User: A lone arginine stands out among the largely hydrophobic residues of this site on the chromosome partition protein Smc from Cyanophyceae. I have the target and an 87-residue helical minibinder.

Target: MQDADMFILPSYYENFGIAVAEAMATGTPVIISEGVYIWPDVKNYDAGWVTTLDVDALTQAIETAILSPEIREERGKNAYQLVKDKYSWSAIAQQVIEAYHNLNN

Starting binder: SEEEESRKMYNIILKFYERLKEDFGQRIRKAREEGDLERAKKLEREFEEGERNFVEALKRLSKKSERIYRVIMKFLRDNGLIHLFNQ

Computed backbone of the complex, before any changes:
Amino acid sequence: MQDADMFILPSYYENFGIAVAEAMATGTPVIISEGVYIWPDVKNYDAGWVTTLDVDALTQAIETAILSPEIREERGKNAYQLVKDKYSWSAIAQQVIEAYHNLNN
Amino acid sequence: SEEEESRKMYNIILKFYERLKEDFGQRIRKAREEGDLERAKKLEREFEEGERNFVEALKRLSKKSERIYRVIMKFLRDNGLIHLFNQ
């Protein structure tokens, strides 16, 4: 049985989301809040759920997470693709190179 | 199997709660280390409200089936949250 079916960080913390990105690198979909800096990428890639801590939002996010294994699997694949596209070592290195070039212009 | 699905449900719920506690705990500790005791108190209240909302969401989900109810009740007992379910 997979213990890492979902990675969850449902708080309004201004962390950069390194732990979230690490979870996504294993093909694990995420439940996060808008306090996680990378939340727009998660939303745009359909790589998990972006939720708040109000009752209605939590009910909906947890319900789909526990009752929809096909959605979990699909969003996990999207999460892996997001990391590959934007958060891999080579992707990060390219972003640093581009930032360096922009600063010198 | 049904046992595997119940375990997956439990683990998702547990991970959610563990991460909620860990994230708020880190933020509260940071606020206290910085001497911002008013922010620390505000974060403590926000965690307590978030914890109550989390249990209320679980309460709503527990009504969907006997299996979900049993998973949620086990989780609440295991984590000392049963008192919030009975409110």

What can we learn by changing the binder?

Model: We can compare each variant with the baseline, the best design so far. Every structure and outcome here is computed, and none comes from a binding experiment.

User: Take K to H at position 8, F to W at position 54 and A to M at position 57. K8 touches target D5 near the like-charged target R72, F54 meets target I62, and A57 meets target L58 and T59.

Model: The predicted loss is large, with no reliable placement of the binder. Two side chains grow against the same target helix, so crowding is plausible, though no single change can be blamed.

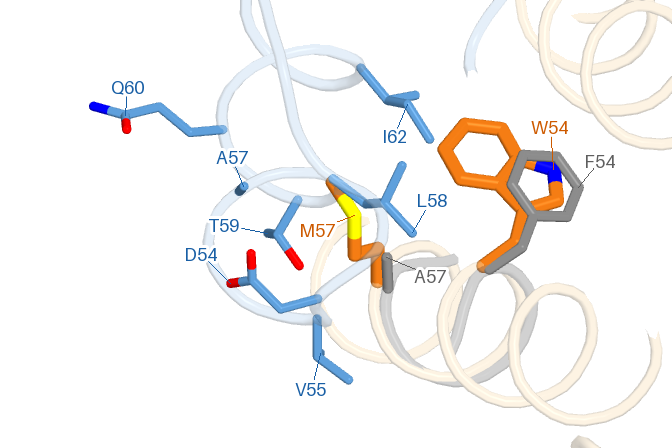
A to M at position 57 and F to W at position 54, overlaid on the baseline pose near target L58, T59 and I62, with old side chains gray, new ones orange and target residues blue. Here and below, any dashes link polar atoms that lie close in one sampled model; only those that persist from model to model count as bonds in the text.

User: What about F to M at position 16, F to Q at position 24 and L to I at position 58? F16 lies against target I31, L58 and I62, F24 against target L53, and binder L58 against target I62.

Model: This is a much poorer predicted binder. M16 loses target L58, Q24 finds no lasting partner, and I58 only grazes target I62. Thinner hydrophobic packing probably explains it.

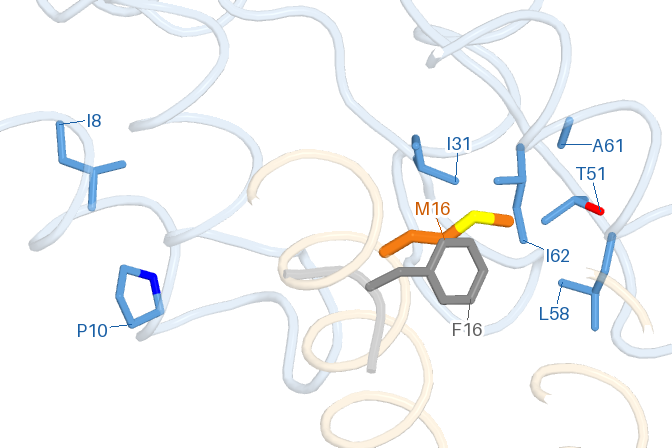
F to M at position 16, with target I31, L58 and I62.

User: Consider I to V at position 12, L to M at position 58 and K to Y at position 64. I12 touches target A65, I66 and R72, binder L58 touches target I62, and K64 forms a salt bridge with target E63.

Model: It comes out behind in the prediction. V12 retains only target I66, M58 keeps its partner, and Y64 hydrogen-bonds to target E63 and touches target L67. The shorter valine or the missing salt bridge could be responsible.

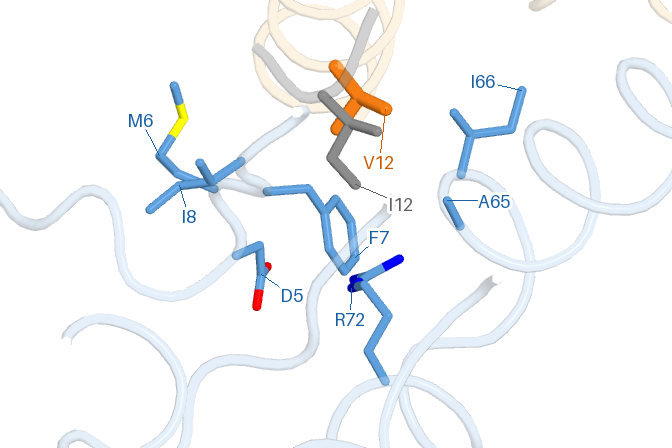
I to V at position 12, with target A65, I66 and R72.

User: And E to L at position 56, R to F at position 60 and L to V at position 61? E56 and R60 touch target V55, R60 pairs with target D56, and L61 meets target T59, I62 and E63.

Model: The prediction is about level. The new side chains keep those packing partners. The salt bridge to target D56 disappears while binder E5 gains one with target R72, which may compensate.

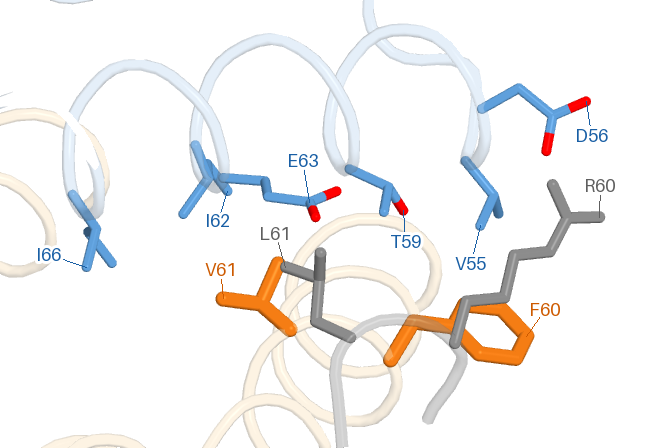
R to F at position 60 and L to V at position 61, with target V55, D56, T59 and I62.

User: What does I to L at position 13 do? I13 just brushes target I66.

Model: Predicted binding hardly moves. L13 skims target I62 and I66, so this looks like an exchange of similar side chains at the interface's edge.

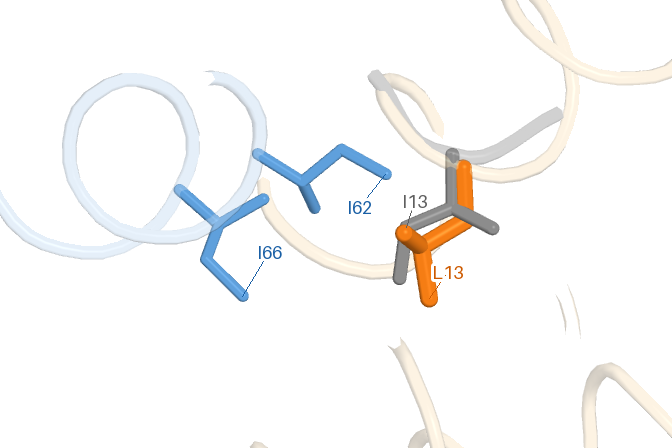
I to L at position 13, with target I62 and I66.

User: How about R to Y at position 27, where the arginine rests on target Y13?

Model: There is no clear predicted gain or loss. Y27 rests on the same ring, suggesting that the contact does not need a charge.

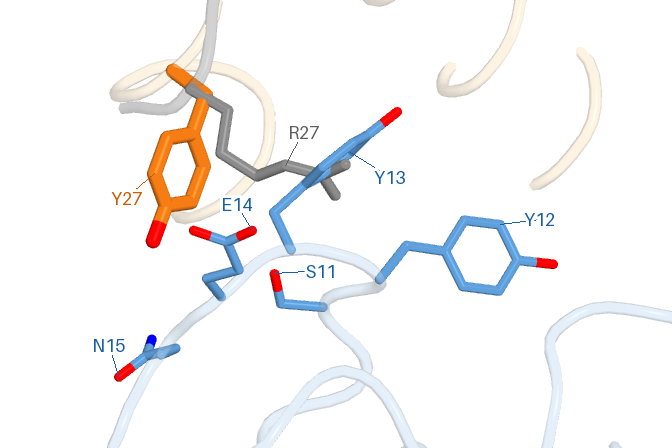
R to Y at position 27, with target Y13 and its neighbours.

User: Combine R to Y at position 27 with I to M at position 13 and L to V at position 20. R27 meets target Y13, I13 brushes target I66, and L20 sits against target L53.

Model: That falls far behind in the prediction, without a dependable pose. Since Y27 is tolerated alone, suspicion falls on the other changes, especially a valine that may be too short to reach target L53.

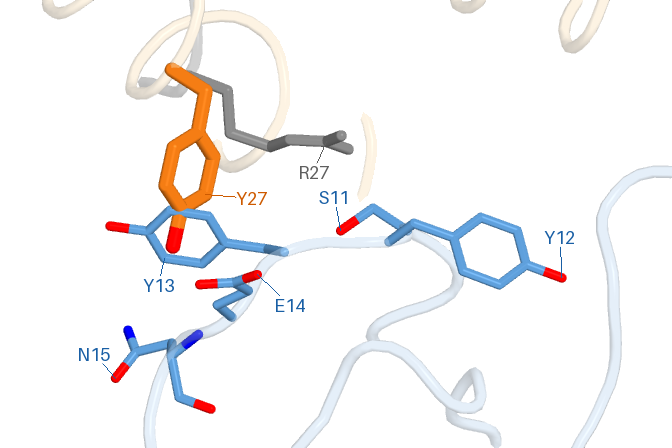
R to Y at position 27, overlaid on the baseline pose near target Y13.

User: Suppose we make K to R at position 15, L to N at position 20 and A to R at position 57. K15 has no regular partner, L20 meets target L53, and A57 meets target L58 and T59.

Model: A large predicted loss follows, and the binding arrangement is uncertain. Polar asparagine may suit the target leucine poorly, and arginine may not fit where alanine sits.

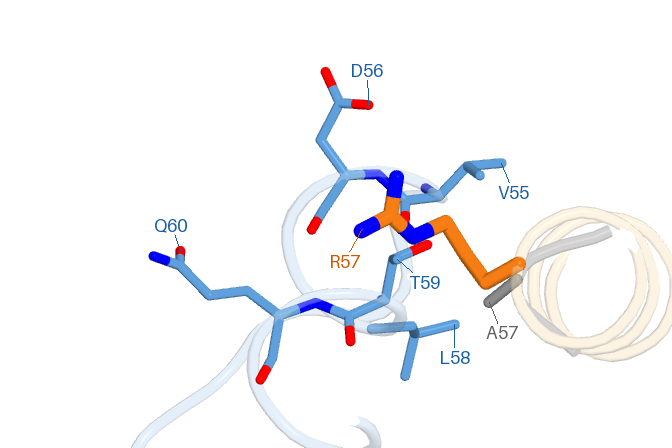
A to R at position 57, overlaid on the baseline pose near target L58 and T59.

User: What of R to L at position 19, N to Q at position 53 and L to Q at position 61? R19 touches target I8 and L9. N53 touches target V55 and hydrogen-bonds to the backbone of target L53, while L61 meets target T59, I62 and E63.

Model: The variant is a far poorer predicted binder, with no trustworthy pose. A longer amide could misplace the hydrogen bond, and Q61 would bring polarity to a hydrophobic contact, but these effects cannot be separated.

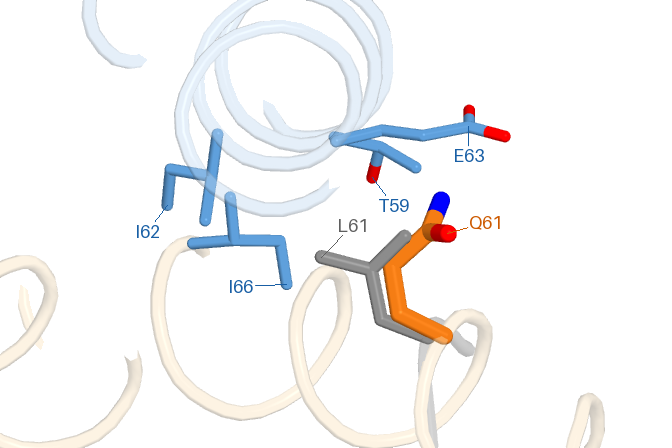
L to Q at position 61, overlaid on the baseline pose near target T59, I62 and E63.

User: Take E to D at position 4, E to P at position 56 and I to V at position 68. E4 has no stable target contact, E56 touches target V55, and I68 touches target L67.

Model: The prediction puts it far behind and settles on no convincing complex. Proline lacks the backbone hydrogen a helix needs, so distortion of the binder's second helix is a likely cause.

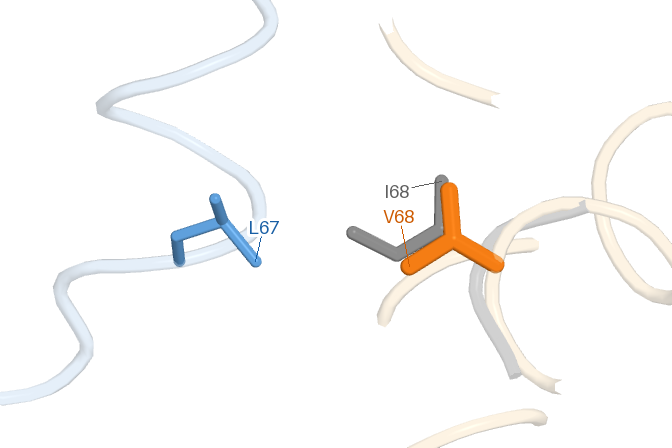
I to V at position 68, overlaid on the baseline pose near target L67.

User: And N to D at position 53, F to M at position 54 and A to Q at position 57? N53 bonds to the backbone of target L53, F54 meets target I62, and A57 meets target L58 and T59.

Model: The predicted loss is large, leaving the pose unresolved. Aspartate's side chain cannot donate a hydrogen bond as asparagine's can, and glutamine may crowd position 57. Either could contribute.

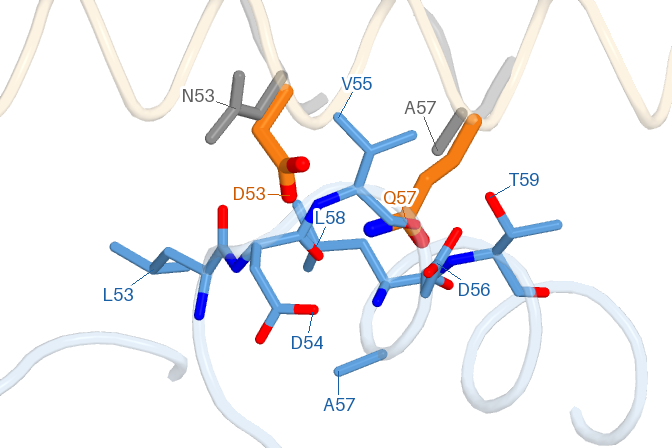
N to D at position 53 and A to Q at position 57, overlaid on the baseline pose near target L53, L58 and T59.

User: What about L to A at position 20 alone? The leucine contacts target L53.

Model: That brings a large predicted loss. A20 loses target L53 and merely grazes target P10. Leucine's hydrophobic reach seems necessary, consistent with the variants carrying valine or asparagine here.

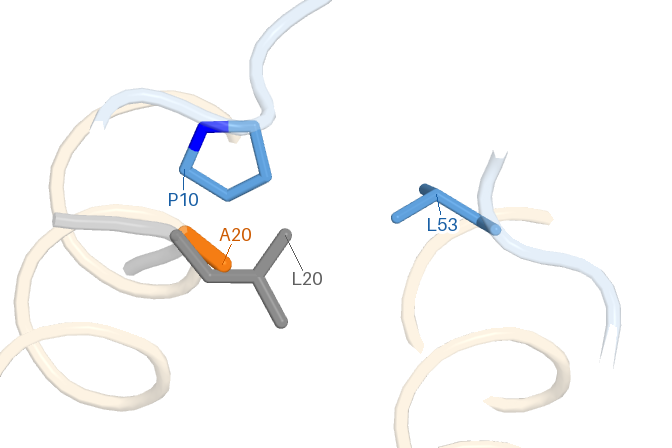
L to A at position 20, with target P10 and L53.

User: And E to R at position 56, where the glutamate leans on target V55?

Model: The two are roughly even in the prediction. R56 keeps that contact despite the reversed charge. As with leucine here, a helix-compatible side chain with some carbon length appears sufficient.

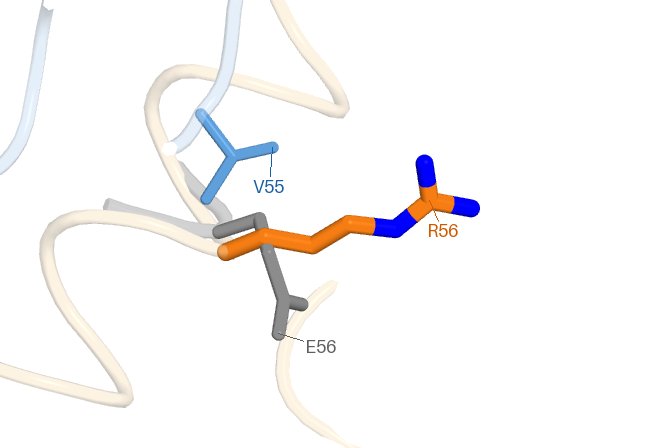
E to R at position 56, with target V55.

User: What happens with F to S at position 16? The ring lies against target I31, L58 and I62.

Model: It comes out far behind in the prediction, with no credible placement. Small, polar serine presumably cannot cover the hydrophobic patch spanning the target's strand and helix.

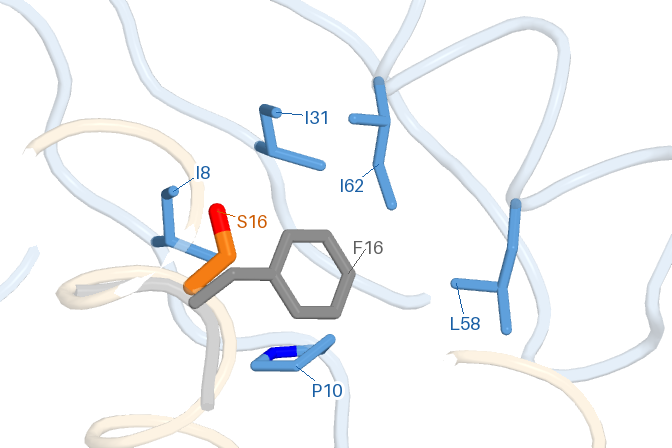
F to S at position 16, overlaid on the baseline pose near target I31, L58 and I62.

User: Consider K to V at position 15, where the lysine has no consistent target contact.

Model: This is a predicted gain, and it becomes the baseline. The pose shifts, and V15 nestles against target A19, V20 and A23. Binder I12 trades target I66 for I31, and binder E5 forms a salt bridge with target R72. A compact hydrophobic side chain probably suits these small nonpolar residues better than a long charged one.

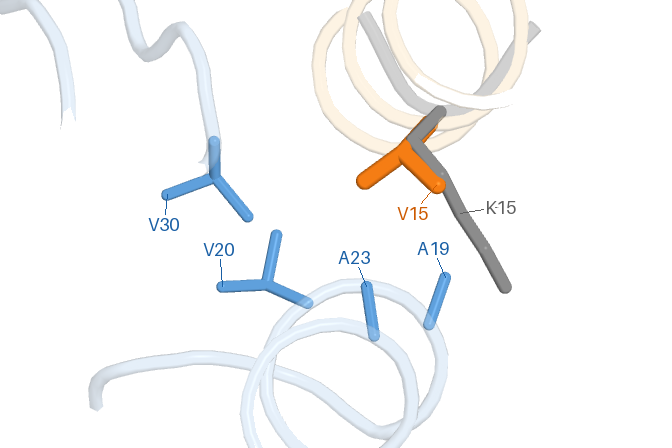
K to V at position 15, with the old binder overlaid on the new pose near target A19, V20 and A23.

User: Keeping V15, add N to K at position 11, R to V at position 19 and D to E at position 23. In this pose N11 grazes target T28, R19 touches target V20, and D23 has no steady partner.

Model: The result is a better predicted binder, and all three changes carry forward. K11 hydrogen-bonds to target T26 and rests on target T28. V19 covers target A19 and V20, while V15 loses target V20. E23 hydrogen-bonds to target S33 and touches target G35 and V36. Longer polar side chains flanking a hydrophobic contact may explain the gain, though none is isolated.

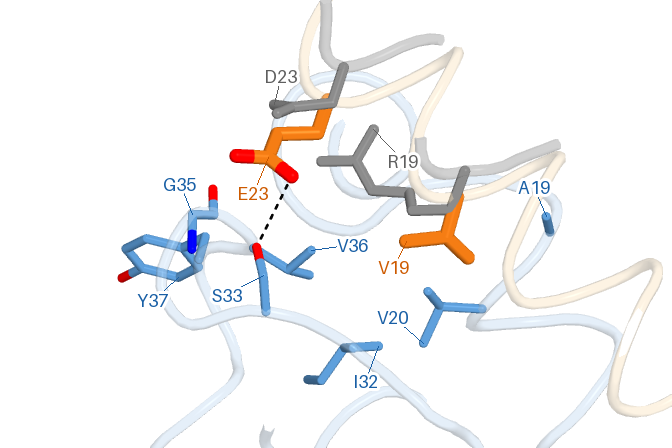
R to V at position 19 and D to E at position 23, with target A19, V20, S33, G35 and V36.

User: Which design is best overall?

Model: The one with K11, V15, V19 and E23, which comes out far ahead of the start in the prediction and has a confidently modelled interface.

Final binder: SEEEESRKMYKIILVFYEVLKEEFGQRIRKAREEGDLERAKKLEREFEEGERNFVEALKRLSKKSERIYRVIMKFLRDNGLIHLFNQ

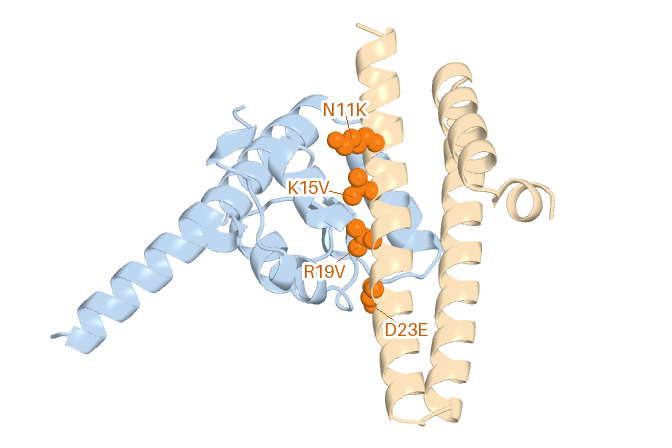
The final complex, with the target pale blue, the binder pale orange and side chains that differ from the start as orange spheres.

User: So what does this target want?

Model: The predictions favor a hydrophobic centre on the binder's first helix: a large ring at position 16 against target I31, L53 and L58, leucine at 20 against target L53, and valine at 15 facing target A23. Grouped changes also support I12, V19, and long hydrogen-bonding side chains at 11 and 23.

On the second helix, they favor keeping N53 for its backbone hydrogen bond, a small residue at 57, and hydrophobic residues at 54, 58 and 61 around target I62, although none is tested alone. Positions 13, 27 and 56 tolerate some variation in the starting pose. The predictions argue against small or polar residues at 16 and 20 and, less directly, against bulk at 57 or proline within the helix.